# Mutations at the interface of a nanobody with TsaE

The starting design was a 117-residue nanobody (VHH) modelled against the tRNA threonylcarbamoyladenosine biosynthesis protein TsaE from Salibacter, or possibly one domain of it. All structures and effects on binding described here came from computation, and none from experiment.

Target sequence: MSVDSTIKEDDLPGFVEETILPLRSDHNVFAFYGDLGAGKTTLIKEICHQLGIEKADVNSPTFALVNEYDNGKVYHFDFYRLEDETEAYDIGFEEYLDSGNLCLIEWPERIENLLPADTVKIVIQHCNFEERNYKVTGT

Starting nanobody: QVQLQESGGGLVEAGGSLRLSCLGSGLVSSLYIMGWFRQAPGKEREFVASIFLREGTANYADSVKGRFTISRDNAKNTVYLQMSSLKPEDTAVYYCAGRDYDDNKVWGQGTQVTVSS

Predicted complex (target, then binder):
């Protein structure tokens, strides 16, 4: 199943509640595609917020590669600065993927070969100041 | 930090023109999109126009298409709103806004535009 929706900023919480979070019943790995500024971190903050994690505590771990929230129940990755897939192996990325916990991955292009086949892929594009397009696939 | 300062507002007769300016200062390179919003008394703030600073792609609210033009001068850290064929219903405080790459919004203080009949 795939979704292609243009969403106003104010409607993002409803989109996450109705479309994104239900996918967790069958998926634990979510990959977020989009240019710098497209809204990947904003979507991740909303997802985390609906899981009980304060938005202020959610930041892209561009240098650390991974942040952990909710006592290890949520892992947030940012591979923007990754030079080689071996760096992902060095932090134990496959162990995170196999944990069964939620994995939220920014800049997954750098580790495309490591993604599970059932990864939910979300492509985000800014349409204008208030609207973004979300394409959800990989089911 | 980024700060935005609007200028160019004022009183104009219906059918007239005004050009608003929005000067960015501070870490302006952190912004990827800027735009204009307006708020009339007793109404919600509404989108007017936006421009992606790198590509220059502009978007407009239907109510202003064909009458307003947004443009940018990246060397001057300035975004402009050229308003033509002004109507009394365009009367509002106009706010400049920007989004940085972390998707934080920044707002200017606003400039009053009053269109008299």
């Amino acid at each position: 199943m795939s979704v292609d929706s243009t969403i106003k900023e104010d409607d993002l919480p409803g989109f996450v509640e109705e479309t994104i979070l239900p996918l967790r019943s069958d998926h634990n790995v979510f990959a977020f595609y989009g240019d710098l500024g497209a809204g990947k971190t904003t979507l991740i903050k909303e997802i985390c917020h609906q899981l009980g994690i304060e938005k202020a505590d959610v930041n892209s771990p561009t240098f650390a590669l991974v942040n952990e929230y909710d006592n290890g129940k949520v892992y947030h990755f940012d591979f923007y600065r990754l030079e080689d897939e071996t760096e992902a192996y060095d932090i134990g990325f496959e162990e995170y993927l196999d944990s069964g916990n939620l994995c939220l991955i920014e800049w997954p292009e750098r580790i495309e070969n490591l993604l599970p086949a059932d990864t939910v892929k979300i492509v985000i594009q800014h349409c204008n100041f208030e609207e973004r397009n979300y394409k959800v696939t990989g089911t | 930090q980024v700060q935005l300062q609007e200028s160019g507002g004022g009183l104009v007769e219906a059918g007239g023109s005004l050009r608003l300016s929005c000067l960015g200062s501070g870490l302006v390179s952190s912004l990827y999109i800027m735009g204009w919003f307006r708020q009339a008394p007793g109404k919600e703030r509404e989108f007017v126009a936006s421009i992606f600073l790198r590509e220059g792609t502009a978007n407009y609210a239907d109510s202003v298409k064909g009458r307003f033009t947004i443009s940018r001068d990246n060397a001057k850290n300035t975004v402009y709103l050229q308003m033509s064929s002004l109507k009394p219903e365009d009367t509002a405080v106009y706010y400049c806004a920007g989004r940085d790459y972390d998707d934080n919004k920044v707002w200017g203080q606003g400039t009053q535009v009053t269109v008299s009949s």

Residues are numbered sequentially along each chain, without an antibody numbering scheme.

The nanobody surrounded target loop residue F129 with I33 (CDR1), S50 (CDR2), framework residues F37 and F47, and A97, R99 and K105 (CDR3). Nearby, binder Y32 and F52 met target H126, N59 met C127 and N128, and Y101 rested against L36. Salt bridges linked binder R99 and K105 to target E9, and binder D103 to target R132.

At each step, a script made mutations in the incumbent, the best design so far. All mutated positions belong to the binder.

## Step 1. I33V, S50N and A97T

Together, I33V, S50N and A97T scored far below the starting design. All three original side chains lay against target F129, and the variant could not be placed reliably on the target. Reshaping the pocket around that ring may have spoiled its fit, but no single mutation could be blamed.

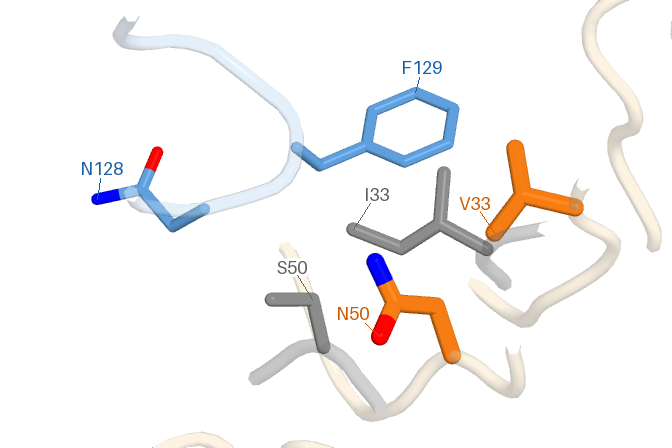
S50N and I33V near target N128 and F129, with old side chains gray, new ones orange and target residues blue, as in all close-ups. Dashes in these pictures mark polar contacts in a single prediction; the text goes by what most predictions agree on, which may be fewer bonds.

## Step 2. R99I

R99I, in CDR3, was predicted to destabilize the complex severely. Arginine had formed a salt bridge with target E9, hydrogen-bonded to the F129 backbone and leaned against that residue. An isoleucine side chain offers neither charge nor hydrogen bonding, which may be why no dependable binding mode emerged.

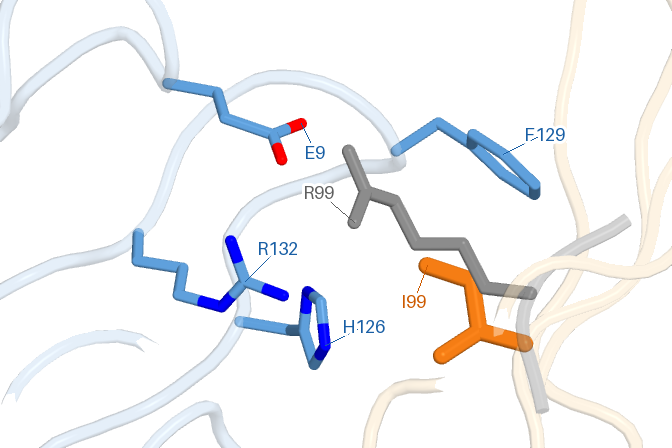
R99I with target E9, H126, F129 and R132.

## Step 3. R54L

The CDR2 mutation R54L scored level with the incumbent. Neither arginine nor leucine made lasting contact with the target, consistent with a position outside the interface. The starting design was retained.

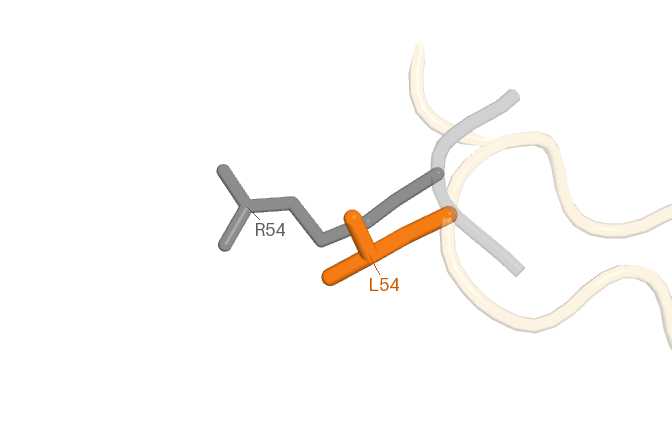
R54L, with no target residue close enough to be drawn.

## Step 4. R99S

With R99S, the nanobody was predicted to bind far more weakly, and its placement became uncertain. Serine is polar, but short and uncharged. It probably could neither span the distance to the F129 backbone nor replace the salt bridge with target E9.

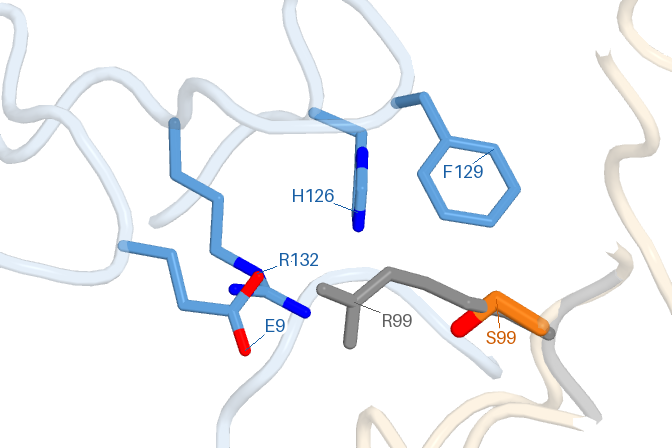
R99S, laid onto the earlier design's pose, with target E9, H126, F129 and R132.

## Step 5. F52Y, G98M and D103W

The combination of F52Y, G98M and D103W scored far below the incumbent and gave no trustworthy model of the complex. Originally, F52 lay against target H126, G98 grazed F129, and D103 engaged T42 by a hydrogen bond and R132 by a salt bridge. Added bulk or the lost negative charge could each have been responsible.

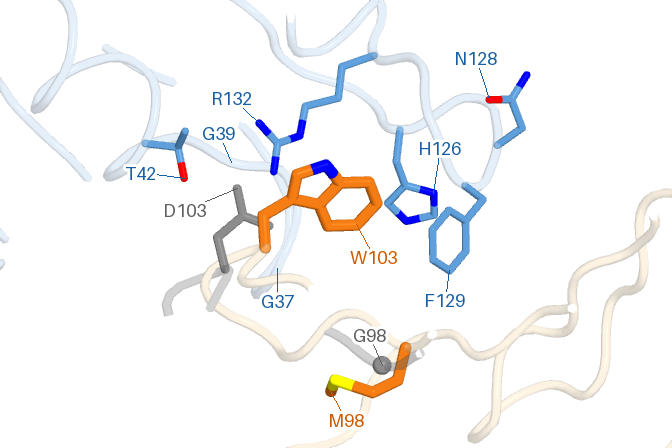
D103W and G98M with target G37, G39, T42, H126, N128, F129 and R132.

## Step 6. S50I

S50I, in CDR2, was predicted to destabilize the complex. Isoleucine kept contact with target F129 and added N128, while binder K105 gained a salt bridge with E130. However, binder F37 lost its contact with E130, F47 with F129, and N59 with N128. The larger, branched side chain seems to have nudged the target loop away from its other partners.

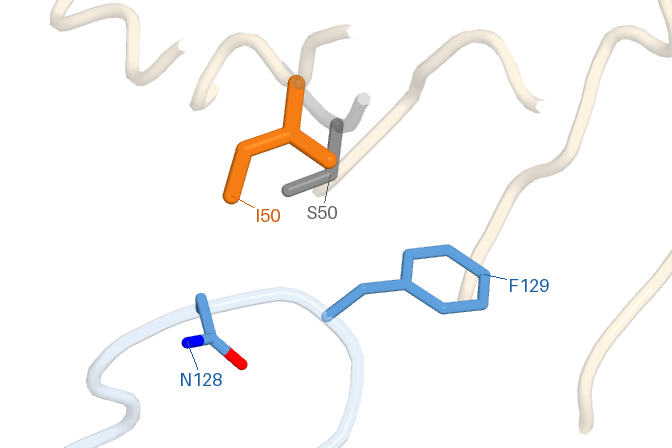
S50I with target N128 and F129.

## Step 7. G35I, S50Y and F52T

A variant carrying G35I, S50Y and F52T was predicted to bind much more weakly. G35, in CDR1, had only brushed target F129, while S50 lay against it and F52 against H126. The new complex was too uncertain to read contacts from. Crowding around F129 was plausible, but could not be separated from removal of the F52 ring.

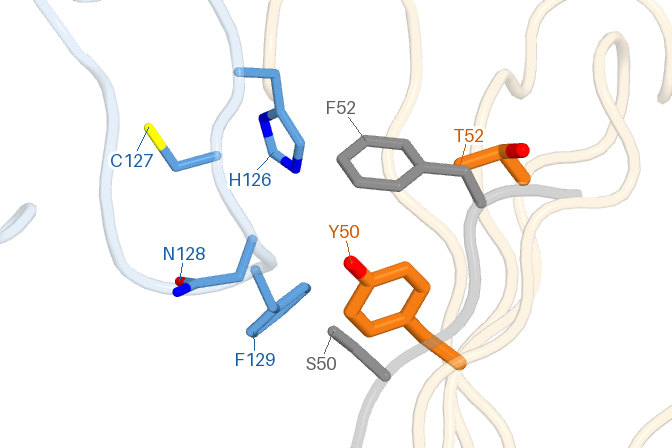
S50Y and F52T with target H126, C127, N128 and F129.

## Step 8. F52T

On its own, F52T scored below the incumbent. Phenylalanine had rested against target H126, whereas the shorter threonine hardly reached it. This CDR2 position therefore appeared to benefit from a side chain broad enough to cover that part of the target strand.

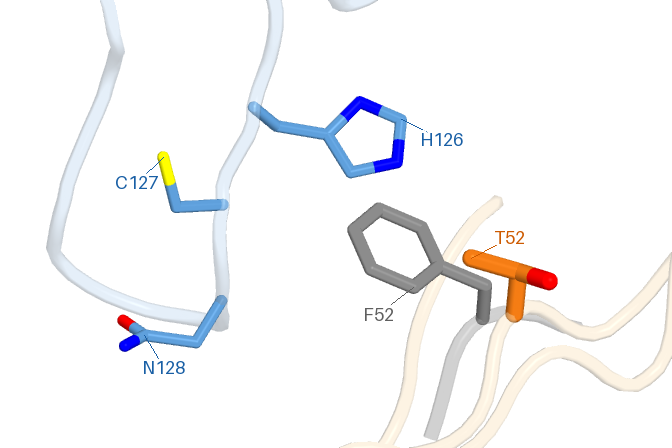
F52T with target H126, C127 and N128.

## Step 9. Y32F, R54I and R99K

Y32F, R54I and R99K together were predicted to stabilize the complex, and this variant became the incumbent. F32 stayed against target G37 and H126, although it lacked tyrosine's hydrogen bonds to them. I54, like the arginine before it, had no persistent target partner. K99 preserved the E9 salt bridge and the interactions with F129, and added contact with H126. Binder D103 came near the like-charged E9. These mixed changes did not reveal which mutation helped.

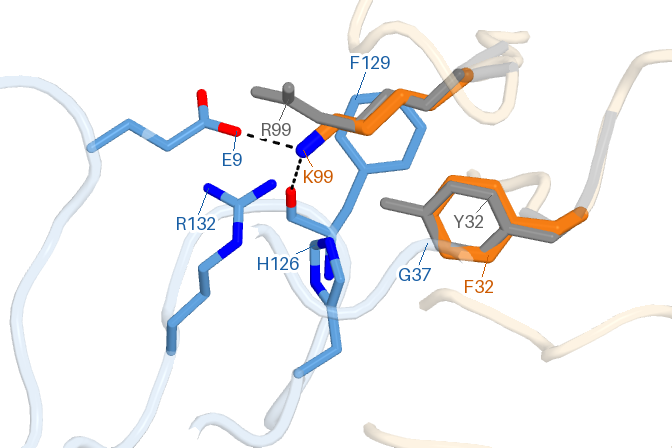
R99K and Y32F with target E9, G37, H126, F129 and R132.

## Step 10. I33Y

The CDR1 mutation I33Y was predicted to weaken binding greatly. In the incumbent, I33 nestled against target N128 and F129, but with tyrosine no convincing arrangement was found. A long, rigid phenol ring probably did not fit the space filled by a compact aliphatic group.

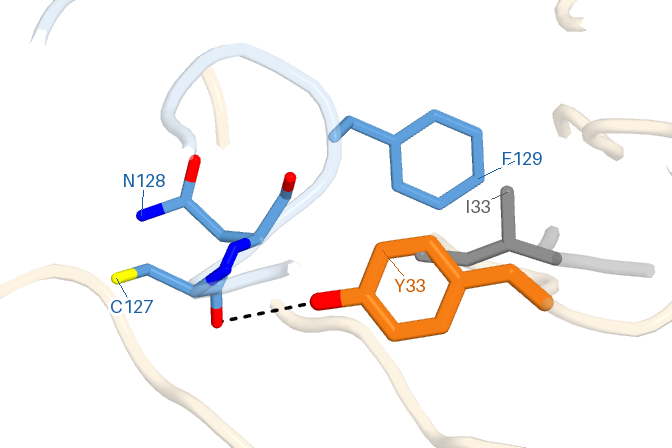
I33Y with target C127, N128 and F129.

## Step 11. K105P

K105P, in CDR3, scored far below the incumbent. Lysine had paired with target E9 and flanked F129, whereas proline maintained no contact with the target. Binder S50 also lost a hydrogen bond to the F129 backbone, and K99 lost contact with H126. Beyond removing the charge, proline may have distorted the CDR3 backbone.

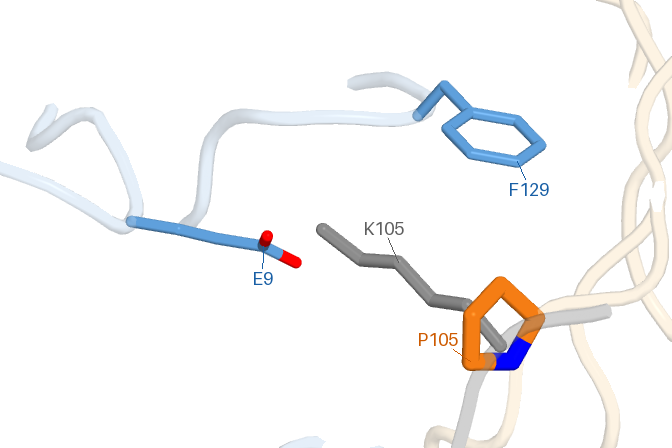
K105P with target E9 and F129.

## Step 12. K99R

Restoring arginine through K99R was predicted to tighten binding, and produced a new incumbent that retained F32 and I54. Both side chains made the same contacts with target E9, H126 and F129, and both lay near the like-charged R132. Binder D103, however, was no longer close to E9. Relief of that repulsion, or better hydrogen-bond geometry from the guanidinium group, may explain the gain. The result also suggested that the improvement in step 9 had come from position 32 or 54.

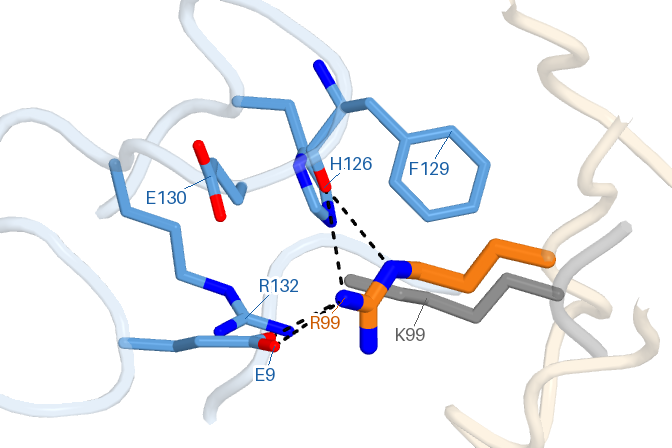
K99R with target E9, H126, F129, E130 and R132.

## Step 13. I33R

I33R was predicted to destabilize the complex substantially. Arginine still touched target F129 but no longer N128. Binder S50 lost its hydrogen bond to the F129 backbone, F52 its contact with C127, and N59 its contact with N128. A new salt bridge between binder K105 and target E130 did not compensate. Like tyrosine, arginine was probably too large and polar for this site.

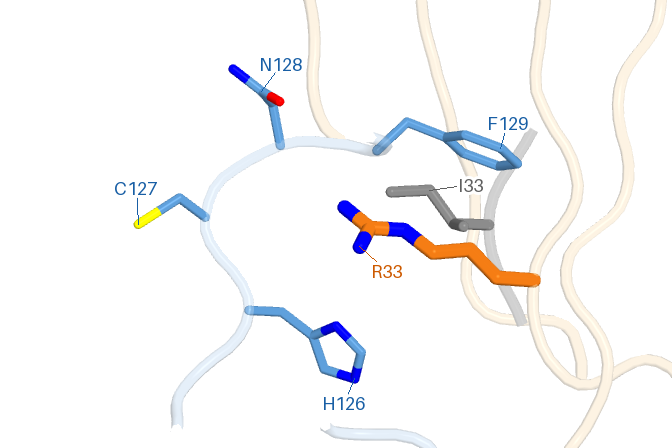
I33R with target H126, C127, N128 and F129.

## Step 14. D103Y

The D103Y variant scored far below the incumbent, with no well-defined position on the target. This CDR3 aspartate had hydrogen-bonded to target T42 and formed a salt bridge with R132. Tyrosine is bulky and neutral, and presumably could not reproduce that arrangement.

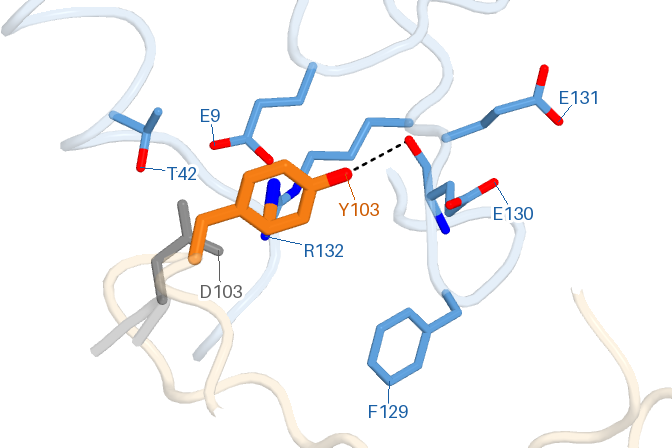
D103Y with target E9, T42, F129, E130, E131 and R132.

## Step 15. F32Y, R99K and K105D

Combining F32Y, R99K and K105D gave much weaker predicted binding. Y32 regained its hydrogen bonds to target H126 and the G37 backbone. K99 kept the E9 salt bridge but lacked the hydrogen bond to the F129 backbone. D105 still touched F129, but placed a negative charge beside E9 where lysine had formed a salt bridge. This charge reversal was a likely contributor, though it was not isolated, and the other mutations also undid changes from earlier gains.

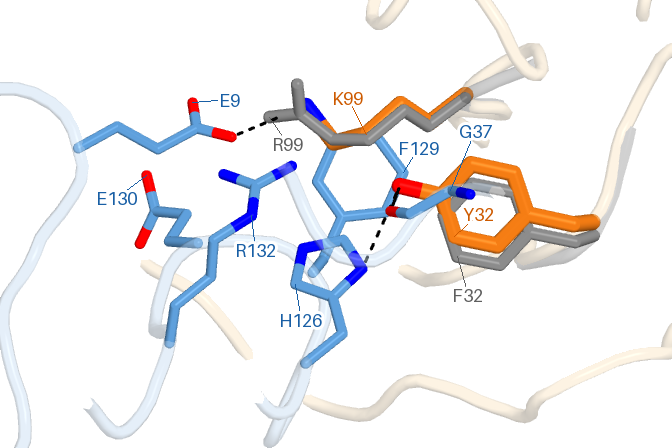
R99K and F32Y with target E9, G37, H126, F129, E130 and R132.

## Step 16. N59Y

N59Y left predicted binding essentially unchanged, and the incumbent was kept. Asparagine and tyrosine each lay against target N128. This CDR2 position apparently had room for a ring, but the larger side chain found no additional partner.

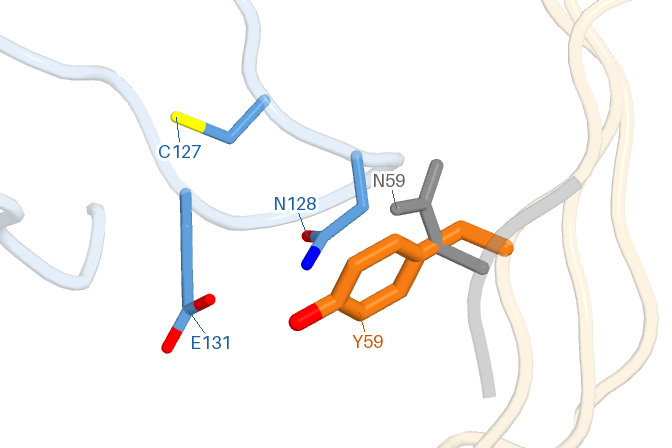
N59Y with target C127, N128 and E131.

## Step 17. F32L

F32L, in CDR1, was predicted to stabilize the complex and was carried forward. In the incumbent, phenylalanine lay against target H126, whereas leucine settled against G37. Binder D103 also gained close packing with T42. The smaller aliphatic side chain may have let this edge of the interface sit more snugly.

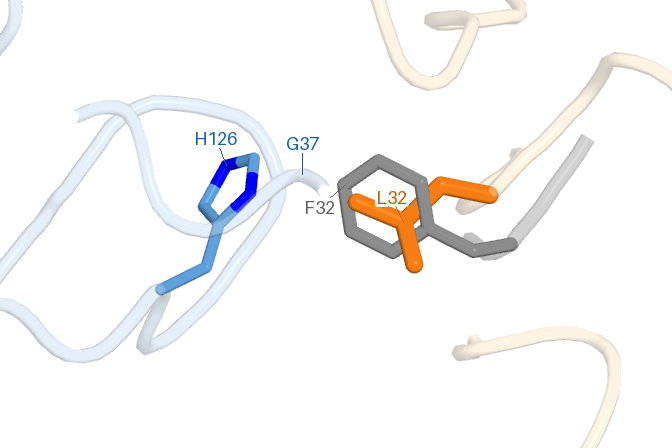
F32L with target G37 and H126.

## Step 18. D103S

D103S scored far below the incumbent. Serine hydrogen-bonded to target T42 and R132, but lost aspartate's salt bridge with R132 and its packing against T42. Since a small neutral residue fared poorly here, as the bulky tyrosine had, the negative charge was probably important.

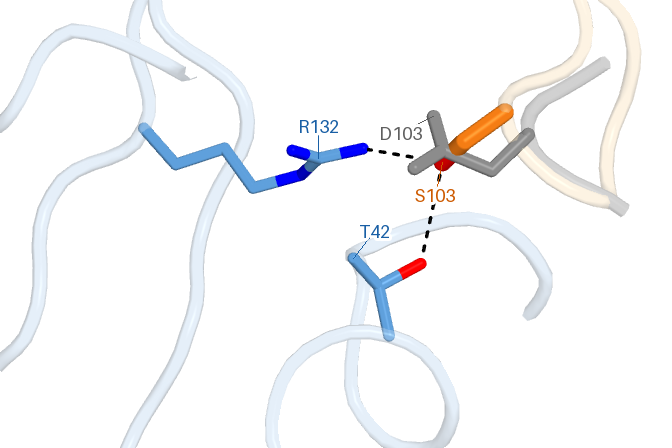
D103S with target T42 and R132.

## The final design

The best design overall came from step 17. It differed from the start only by Y32L and R54I, yet scored far above it, and its interface was modelled with confidence.

Final nanobody: QVQLQESGGGLVEAGGSLRLSCLGSGLVSSLLIMGWFRQAPGKEREFVASIFLIEGTANYADSVKGRFTISRDNAKNTVYLQMSSLKPEDTAVYYCAGRDYDDNKVWGQGTQVTVSS

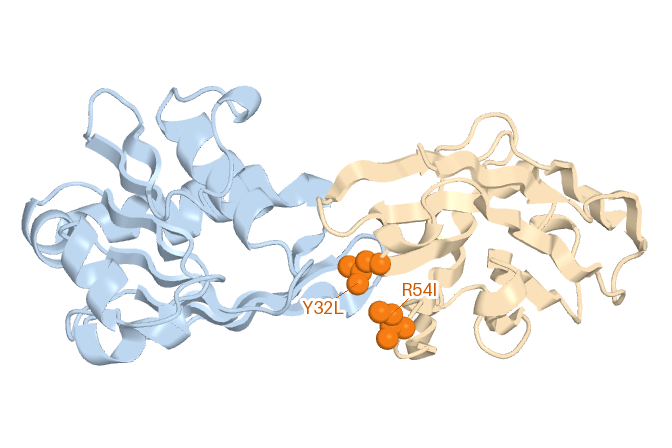
The final complex, with the target pale blue, the binder pale orange and side chains that differ from the start as orange spheres.

## What the predictions favor at this site

The predictions favored a close-fitting pocket around target F129, lined by binder I33, F37, F47, S50 and A97 and flanked by R99 and K105. Position 33 preferred isoleucine to the larger tyrosine or arginine. Position 50 preferred serine, small and able to hydrogen-bond to the F129 backbone, to isoleucine. Beside the pocket, phenylalanine at 52 covered target H126 to N128 and scored above threonine.

Charge pairing appeared equally important. Target E9 was best served by long, positive side chains at binder positions 99 and 105, with arginine preferred to lysine at 99. Target T42 and R132 favored aspartate at 103, where neutral hydrogen bonding was not enough.

At position 32, leucine against target G37 scored above phenylalanine, and tyrosine's hydrogen bonds proved dispensable in the models. Positions 54 and 59 tolerated the substitutions tried, and I54 had no demonstrated benefit of its own. Binder Y101 remained against target L36 but was never varied.

The predictions argued against adding bulk around F129, shrinking position 52, or removing the charges at 99, 103 and 105.